The target is a protein adenylyltransferase, a type of enzyme that transfers AMP onto proteins.

Target sequence: MEESIRTRIDELLSVIRSFKDAERVRFIILYGSALRGEGWSDIDLAVYYDGTPDEAADFRLRVLCEVDEIFDVQIFQQLPLYVRVQVLRGEVIYCDSERFLHDIAWETVKEFDDFKHRFYDYIGMAPMR

The binder is a three-helix minibinder of 63 residues, starting from: MSELEIEENKILAELLKEKFGDDFDSFLENFFDLDLSDENMEKYMEVQKEYYKQVYELLKKYQ

Structure prediction before any mutation:
Amino acid sequence: MEESIRTRIDELLSVIRSFKDAERVRFIILYGSALRGEGWSDIDLAVYYDGTPDEAADFRLRVLCEVDEIFDVQIFQQLPLYVRVQVLRGEVIYCDSERFLHDIAWETVKEFDDFKHRFYDYIGMAPMR
Amino acid sequence: MSELEIEENKILAELLKEKFGDDFDSFLENFFDLDLSDENMEKYMEVQKEYYKQVYELLKKYQ
């Protein structure tokens, strides 16, 4: 990750730390083109928020209202499975519990592999690999 | 696999086959290799929106 991107992310982290519900954030992961350092226009962040779907959606909107428009903030739990697996390949920006992050990562990868087998079984095909 | 899971997979497979046509098999390979193009990611996200709508209607039948 570029140093200028790190500086921008640190500003966002300061905003999040100012919220009363900051401790509900379990991890934040940088993914997408900004991670690769290529012609990027957005900083894509996925946030795991420990709350109801409505509470997570409200949190996301509060963050977006207070940070630069360059940030694209998503709630990890609300992303499609494929996207969640891609996020977990990204750079961990913040994590309150490495054990929790490892558990979520393991569960997500297992869910993806289980889905692959069930889906190919349903369509009657073997994976080409 | 439960009857519900079978119906969910049927919905997803039909939507993906409709969206990708002759490219369906290559899409699946790229999908499970975590190597979707930006264009195919956008198409996948469109499929996901319709998939969730149809699964929601399916689940109402099981209540």

The target's site is largely hydrophobic. One patch includes P80, Y82 and Q86; another runs from F112 to M128, with aromatic side chains beside the positively charged R118. All structures and binding outcomes here are computed, with no experiment behind them.

## Design 1

Does M41S improve binding to the target?

Prediction: No, it makes binding far worse. In the binder's third helix, M41 rests against the target's Y82. With serine, no reliable pose emerges, perhaps because this small, polar side chain cannot cover the ring.

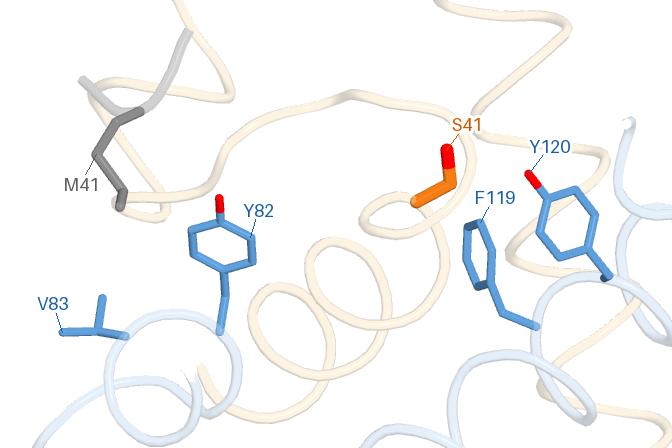
M41S overlaid on the earlier pose near target Y82 and V83, with the old side chain gray, the new orange and target residues blue. Throughout, dashed lines are the polar contacts of just the one model drawn; the text goes by what most predictions agree on, which may be fewer bonds.

## Design 2

Does the L36F variant bind less well than the starting design?

Prediction: Yes, much less well. Binder L36, in the loop between helices 2 and 3, lies against target Y82 and hydrogen-bonds to it through the backbone. The variant has no dependable pose, suggesting that phenylalanine is too bulky here.

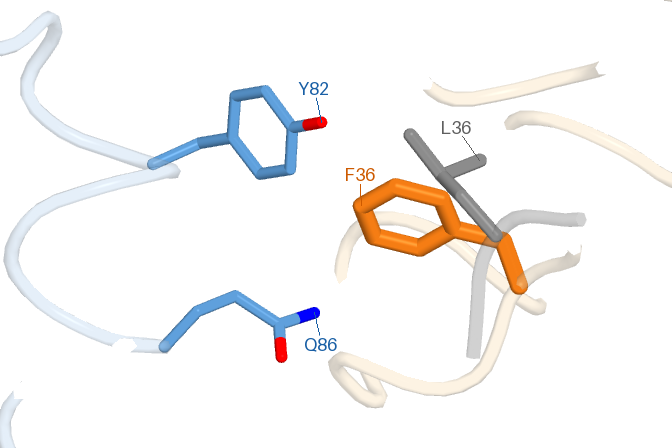
L36F beside target Y82 and Q86.

## Design 3

Does Q48M make a better or a worse binder?

Prediction: A better binder. Both side chains meet the target's P80 from helix 3, but nonpolar methionine probably suits the proline ring better than an amide does. Although binder K10 loses contact with target Y122, Q48M is carried forward.

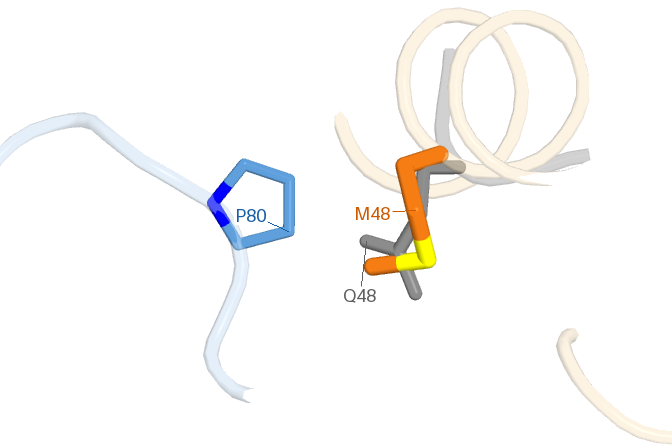
Q48M beside target P80.

## Design 4

Does adding E29K improve binding?

Prediction: Yes. Position 29, in helix 2, only grazes target Y120 before and after, so its own contacts do not explain the gain. Elsewhere, binder E5 forms a salt bridge with target R118, which may help. The best design so far now carries E29K/Q48M.

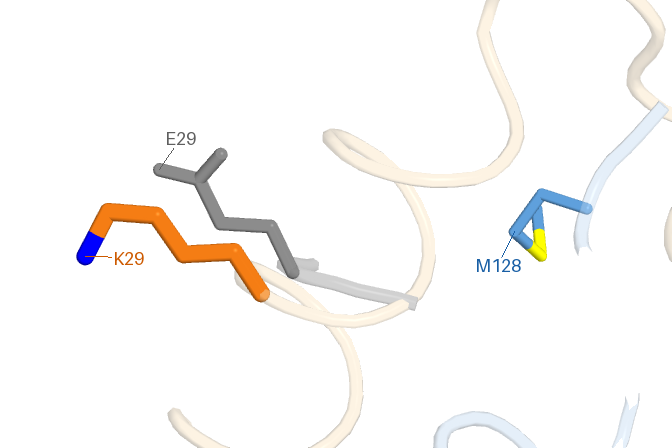
E29K near target M128.

## Design 5

On this new background, does the M41S variant bind less well?

Prediction: Yes, less well. Serine makes no lasting target contact, and binder L36 loses both its packing and its hydrogen bond with target Y82. The binder's M45 and M48 now reach that ring, apparently without making up the loss.

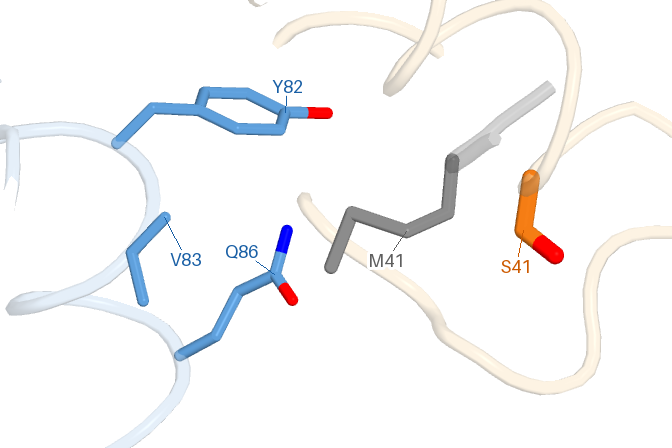
M41S near target Y82, V83 and Q86.

## Design 6

Does F31W/F32Y/L34Q/M45G make a better or a worse binder?

Prediction: A far worse binder, with no convincing pose. The original phenylalanines in helix 2 both cover target F112 and F115, loop residue L34 meets target Y82 and V85, and M45 in helix 3 touches target P80. Added bulk, added polarity or a helix-weakening glycine could each be responsible.

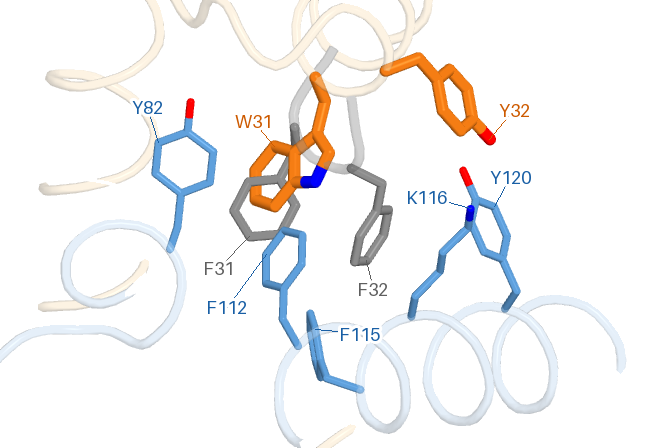
F31W and F32Y overlaid on the earlier pose near target Y82, F112, F115 and Y120.

## Design 7

Does E5Q/L12F/L16F/L36F improve binding?

Prediction: No, it makes binding much worse, and the binder finds no clear placement. In helix 1, E5Q removes the charge paired with target R118, while L12F and L16F enlarge side chains facing target F119. L36F was damaging alone and may be enough to explain this.

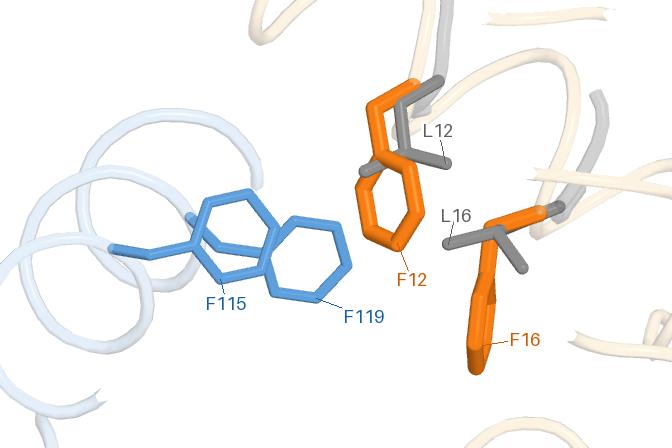
L12F and L16F beside target F115 and F119.

## Design 8

Does the Y44F variant bind less well than the best design so far?

Prediction: Yes, far less well. Without its hydroxyl, this helix 3 ring still touches target Y82 but leaves P80. The binder's loop also loses its backbone hydrogen bonds to target Y82 and Q86, and binder D38 sits near both the target's oppositely charged R36 and its like-charged E38. The hydroxyl may help seat this region.

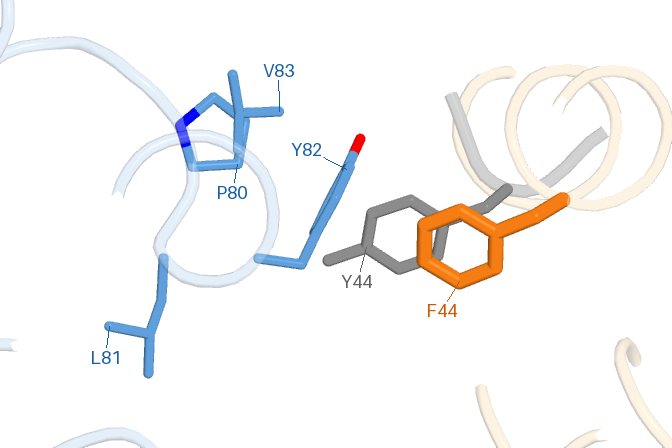
Y44F beside target P80, L81, Y82 and V83.

## Design 9

Does N9D/F31E/F32H/Y52F make a better or a worse binder?

Prediction: A much worse binder, lacking a reliable pose. Binder N9 had touched target F119 and Y122, and binder Y52 target P80. Putting charged or polar groups at 31 and 32, opposite target F112 and F115, is a plausible cause, though no mutation is isolated.

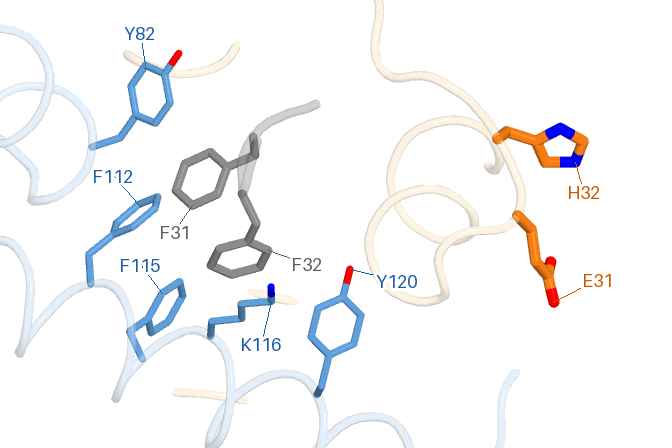
F31E and F32H overlaid on the earlier pose near target Y82, F112, F115 and Y120.

## Design 10

Does E5T improve binding?

Prediction: No, it makes binding far worse. Short, uncharged threonine cannot keep the helix 1 salt bridge to target R118 and makes no persistent contact. The pose also shifts, suggesting that the charge pair helps position the binder.

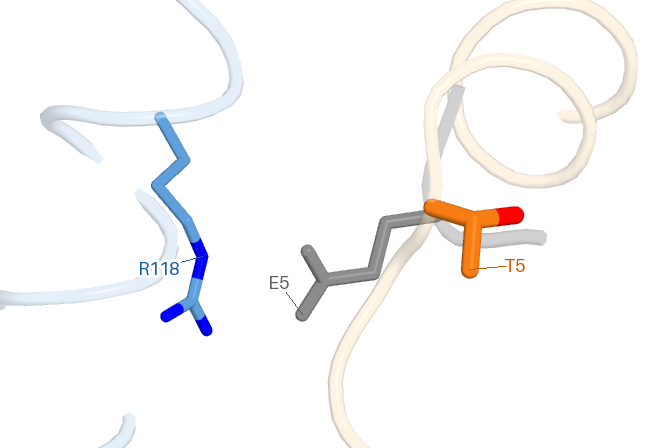
E5T near target R118.

## Design 11

Does the I6E/N9F/F24L/Y52D variant bind less well than the best design so far?

Prediction: No, it binds better. In helix 1, position 6 trades packing against target Y122 for the salt bridge to R118, taking over from binder E5. The new F9 keeps asparagine's contacts with target F119 and Y122 and adds F115 and R118, as a broad ring can. Binder L24 retains target F119 but not I123, and binder D52 leaves target P80.

The binder's E14 now hydrogen-bonds to target Y122, and its K17 reaches target I123. No single mutation can be credited, and all four are carried forward.

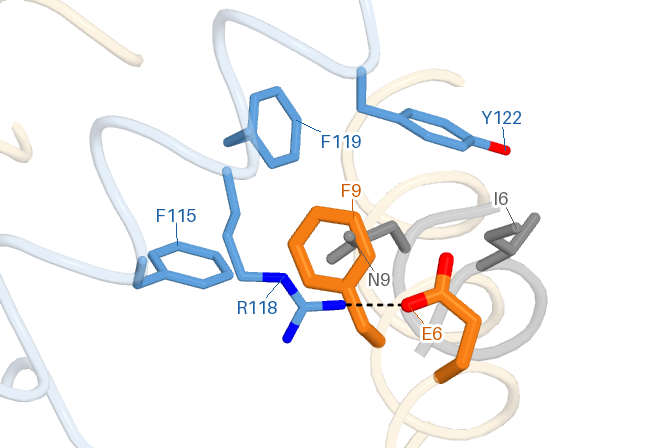
I6E and N9F beside target F115, R118, F119 and Y122.

## Design 12

Does K49Y make a better or a worse binder?

Prediction: Neither; it stays comparable. This helix 3 position has no sustained target contact as lysine or tyrosine, so the ring seems to have nothing to engage. Lysine stays.

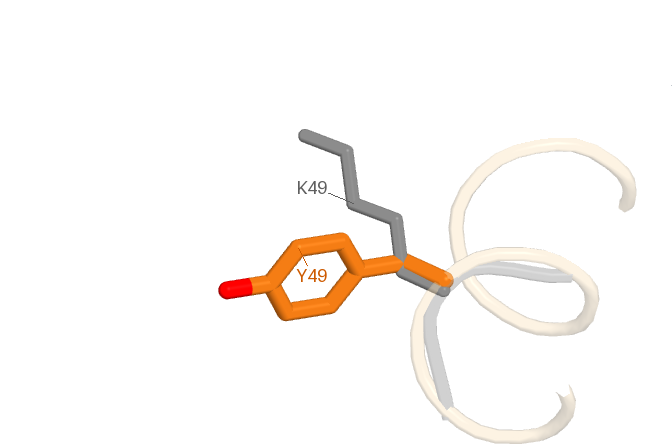
K49Y, with no target residue close enough to draw.

## Design 13

Does Y44F improve binding on the present background?

Prediction: No, it makes binding worse. Here binder Y44 hydrogen-bonds to the backbone of target Y82. Phenylalanine keeps its packing against that residue but loses the bond and the contact with target P80, again pointing to a role for the hydroxyl.

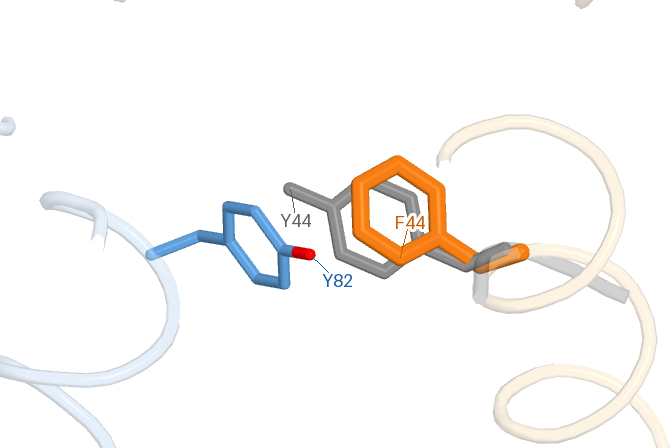
Y44F beside target Y82, with the old binder overlaid on the new pose.

## Design 14

Does the A13H variant bind less well than the best design so far?

Prediction: Yes, less well. Alanine in helix 1 sits against target F119 and Y122; histidine meets F119 and I123 instead. Binder E14 also loses its hold on target Y122, and the bridge to R118 reverts to binder E5. The larger side chain probably keeps the helix from sitting closely.

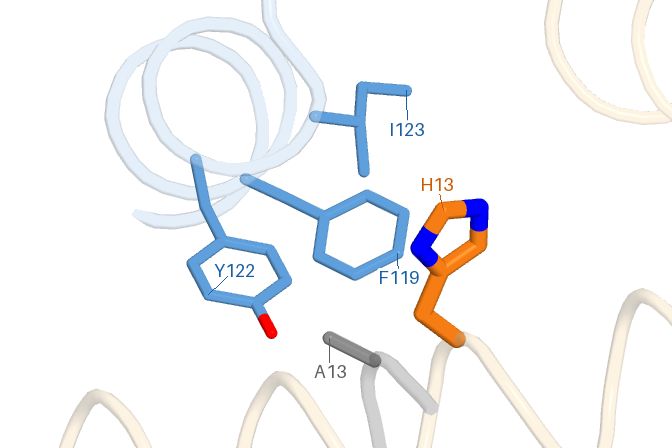
A13H beside target F119, Y122 and I123.

## Design 15

Does E14Q/L28A/L34H/L36Y make a better or a worse binder?

Prediction: A far worse binder, with no trustworthy pose. The mutations alter the hydrogen-bond partner of target Y122, shrink the helix 2 leucine covering target F119 and Y120, and replace both loop leucines with rings. Crowding around target Y82 would fit the L36F result, but the effects cannot be separated.

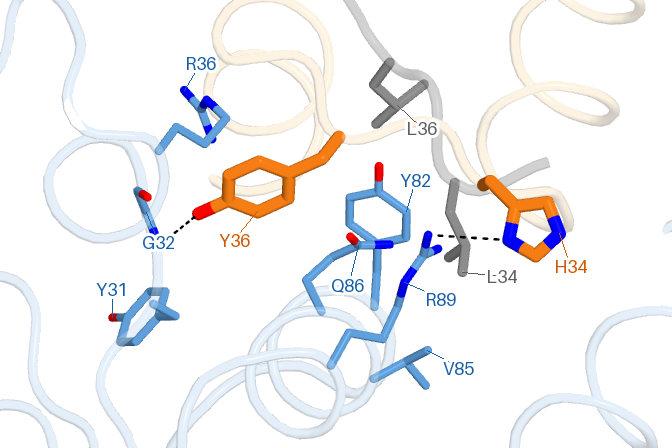
L34H and L36Y near target Y82, V85, Q86 and R89.

## Design 16

Does F31L/F32M/L34M/L36I improve binding?

Prediction: No, it makes binding much worse, and no pose is well defined. The original residues span the target from Y82 to Y120. Every replacement is hydrophobic, so side-chain shape seems to matter too, at least somewhere in this group.

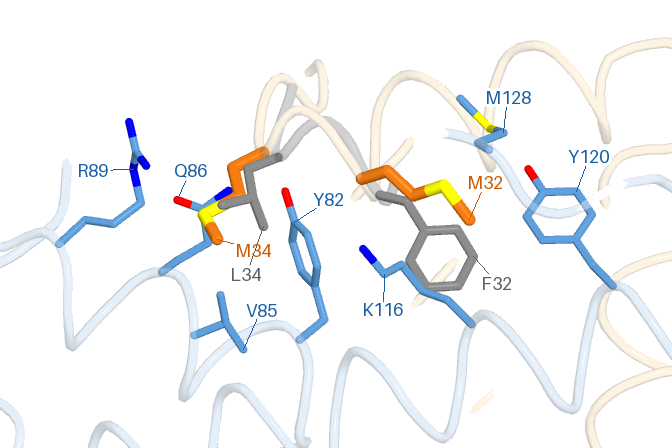
F32M and L34M near target Y82, V85, K116 and Y120.

## Design 17

Does the K17D/D25T/L28Q/M48Q variant bind less well than the best design so far?

Prediction: Yes, far less well, with no credible pose. Binder K17 and D25 had touched target I123 and M125, respectively. L28Q puts an amide opposite target F119 and Y120, and M48Q undoes an earlier gain at target P80. Lost nonpolar packing is a reasonable, unproven explanation.

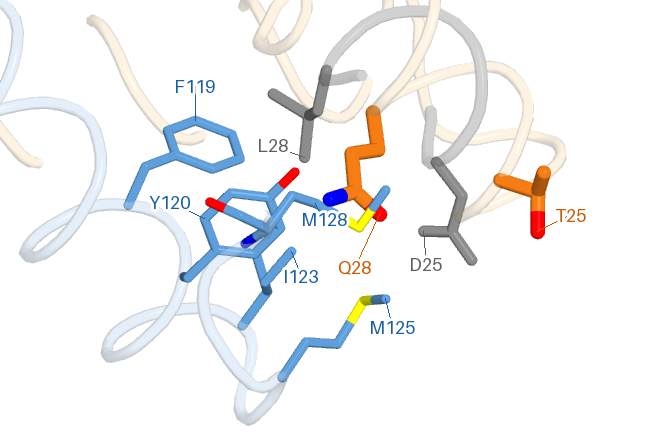
D25T and L28Q overlaid on the earlier pose near target F119, Y120, I123 and M125.

## What the target asks of a binder

Design 11, carrying I6E/N9F/F24L/E29K/Q48M/Y52D, is the best overall, with a confidently modelled interface and far better predicted binding than the start.

Final sequence: MSELEEEEFKILAELLKEKFGDDLDSFLKNFFDLDLSDENMEKYMEVMKEYDKQVYELLKKYQ

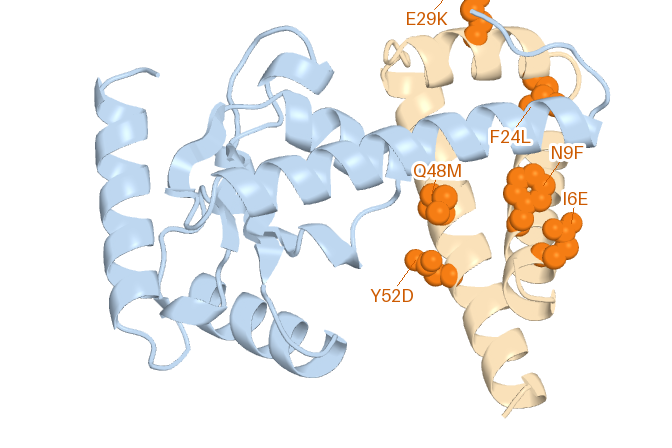
The final complex, with the target pale blue, the binder pale orange and side chains changed from the start as orange spheres.

Around the target's P80 and Y82, the predictions favor leucine at binder position 36, methionines at 41 and 48, and tyrosine with its hydroxyl at 44. Along the target's aromatic stretch, they favor a small residue at binder position 13 and a glutamate at 5 or 6 that reaches target R118. Lysine beats glutamate at 29, for unclear reasons.

The binder's F9, L28, F31, F32 and L34 supply much of the remaining modelled packing, although they were changed only in combinations. The predictions argue against rings at 13 or 36, serine at 41, and reshaping the hydrophobic cluster from 31 to 36 all at once.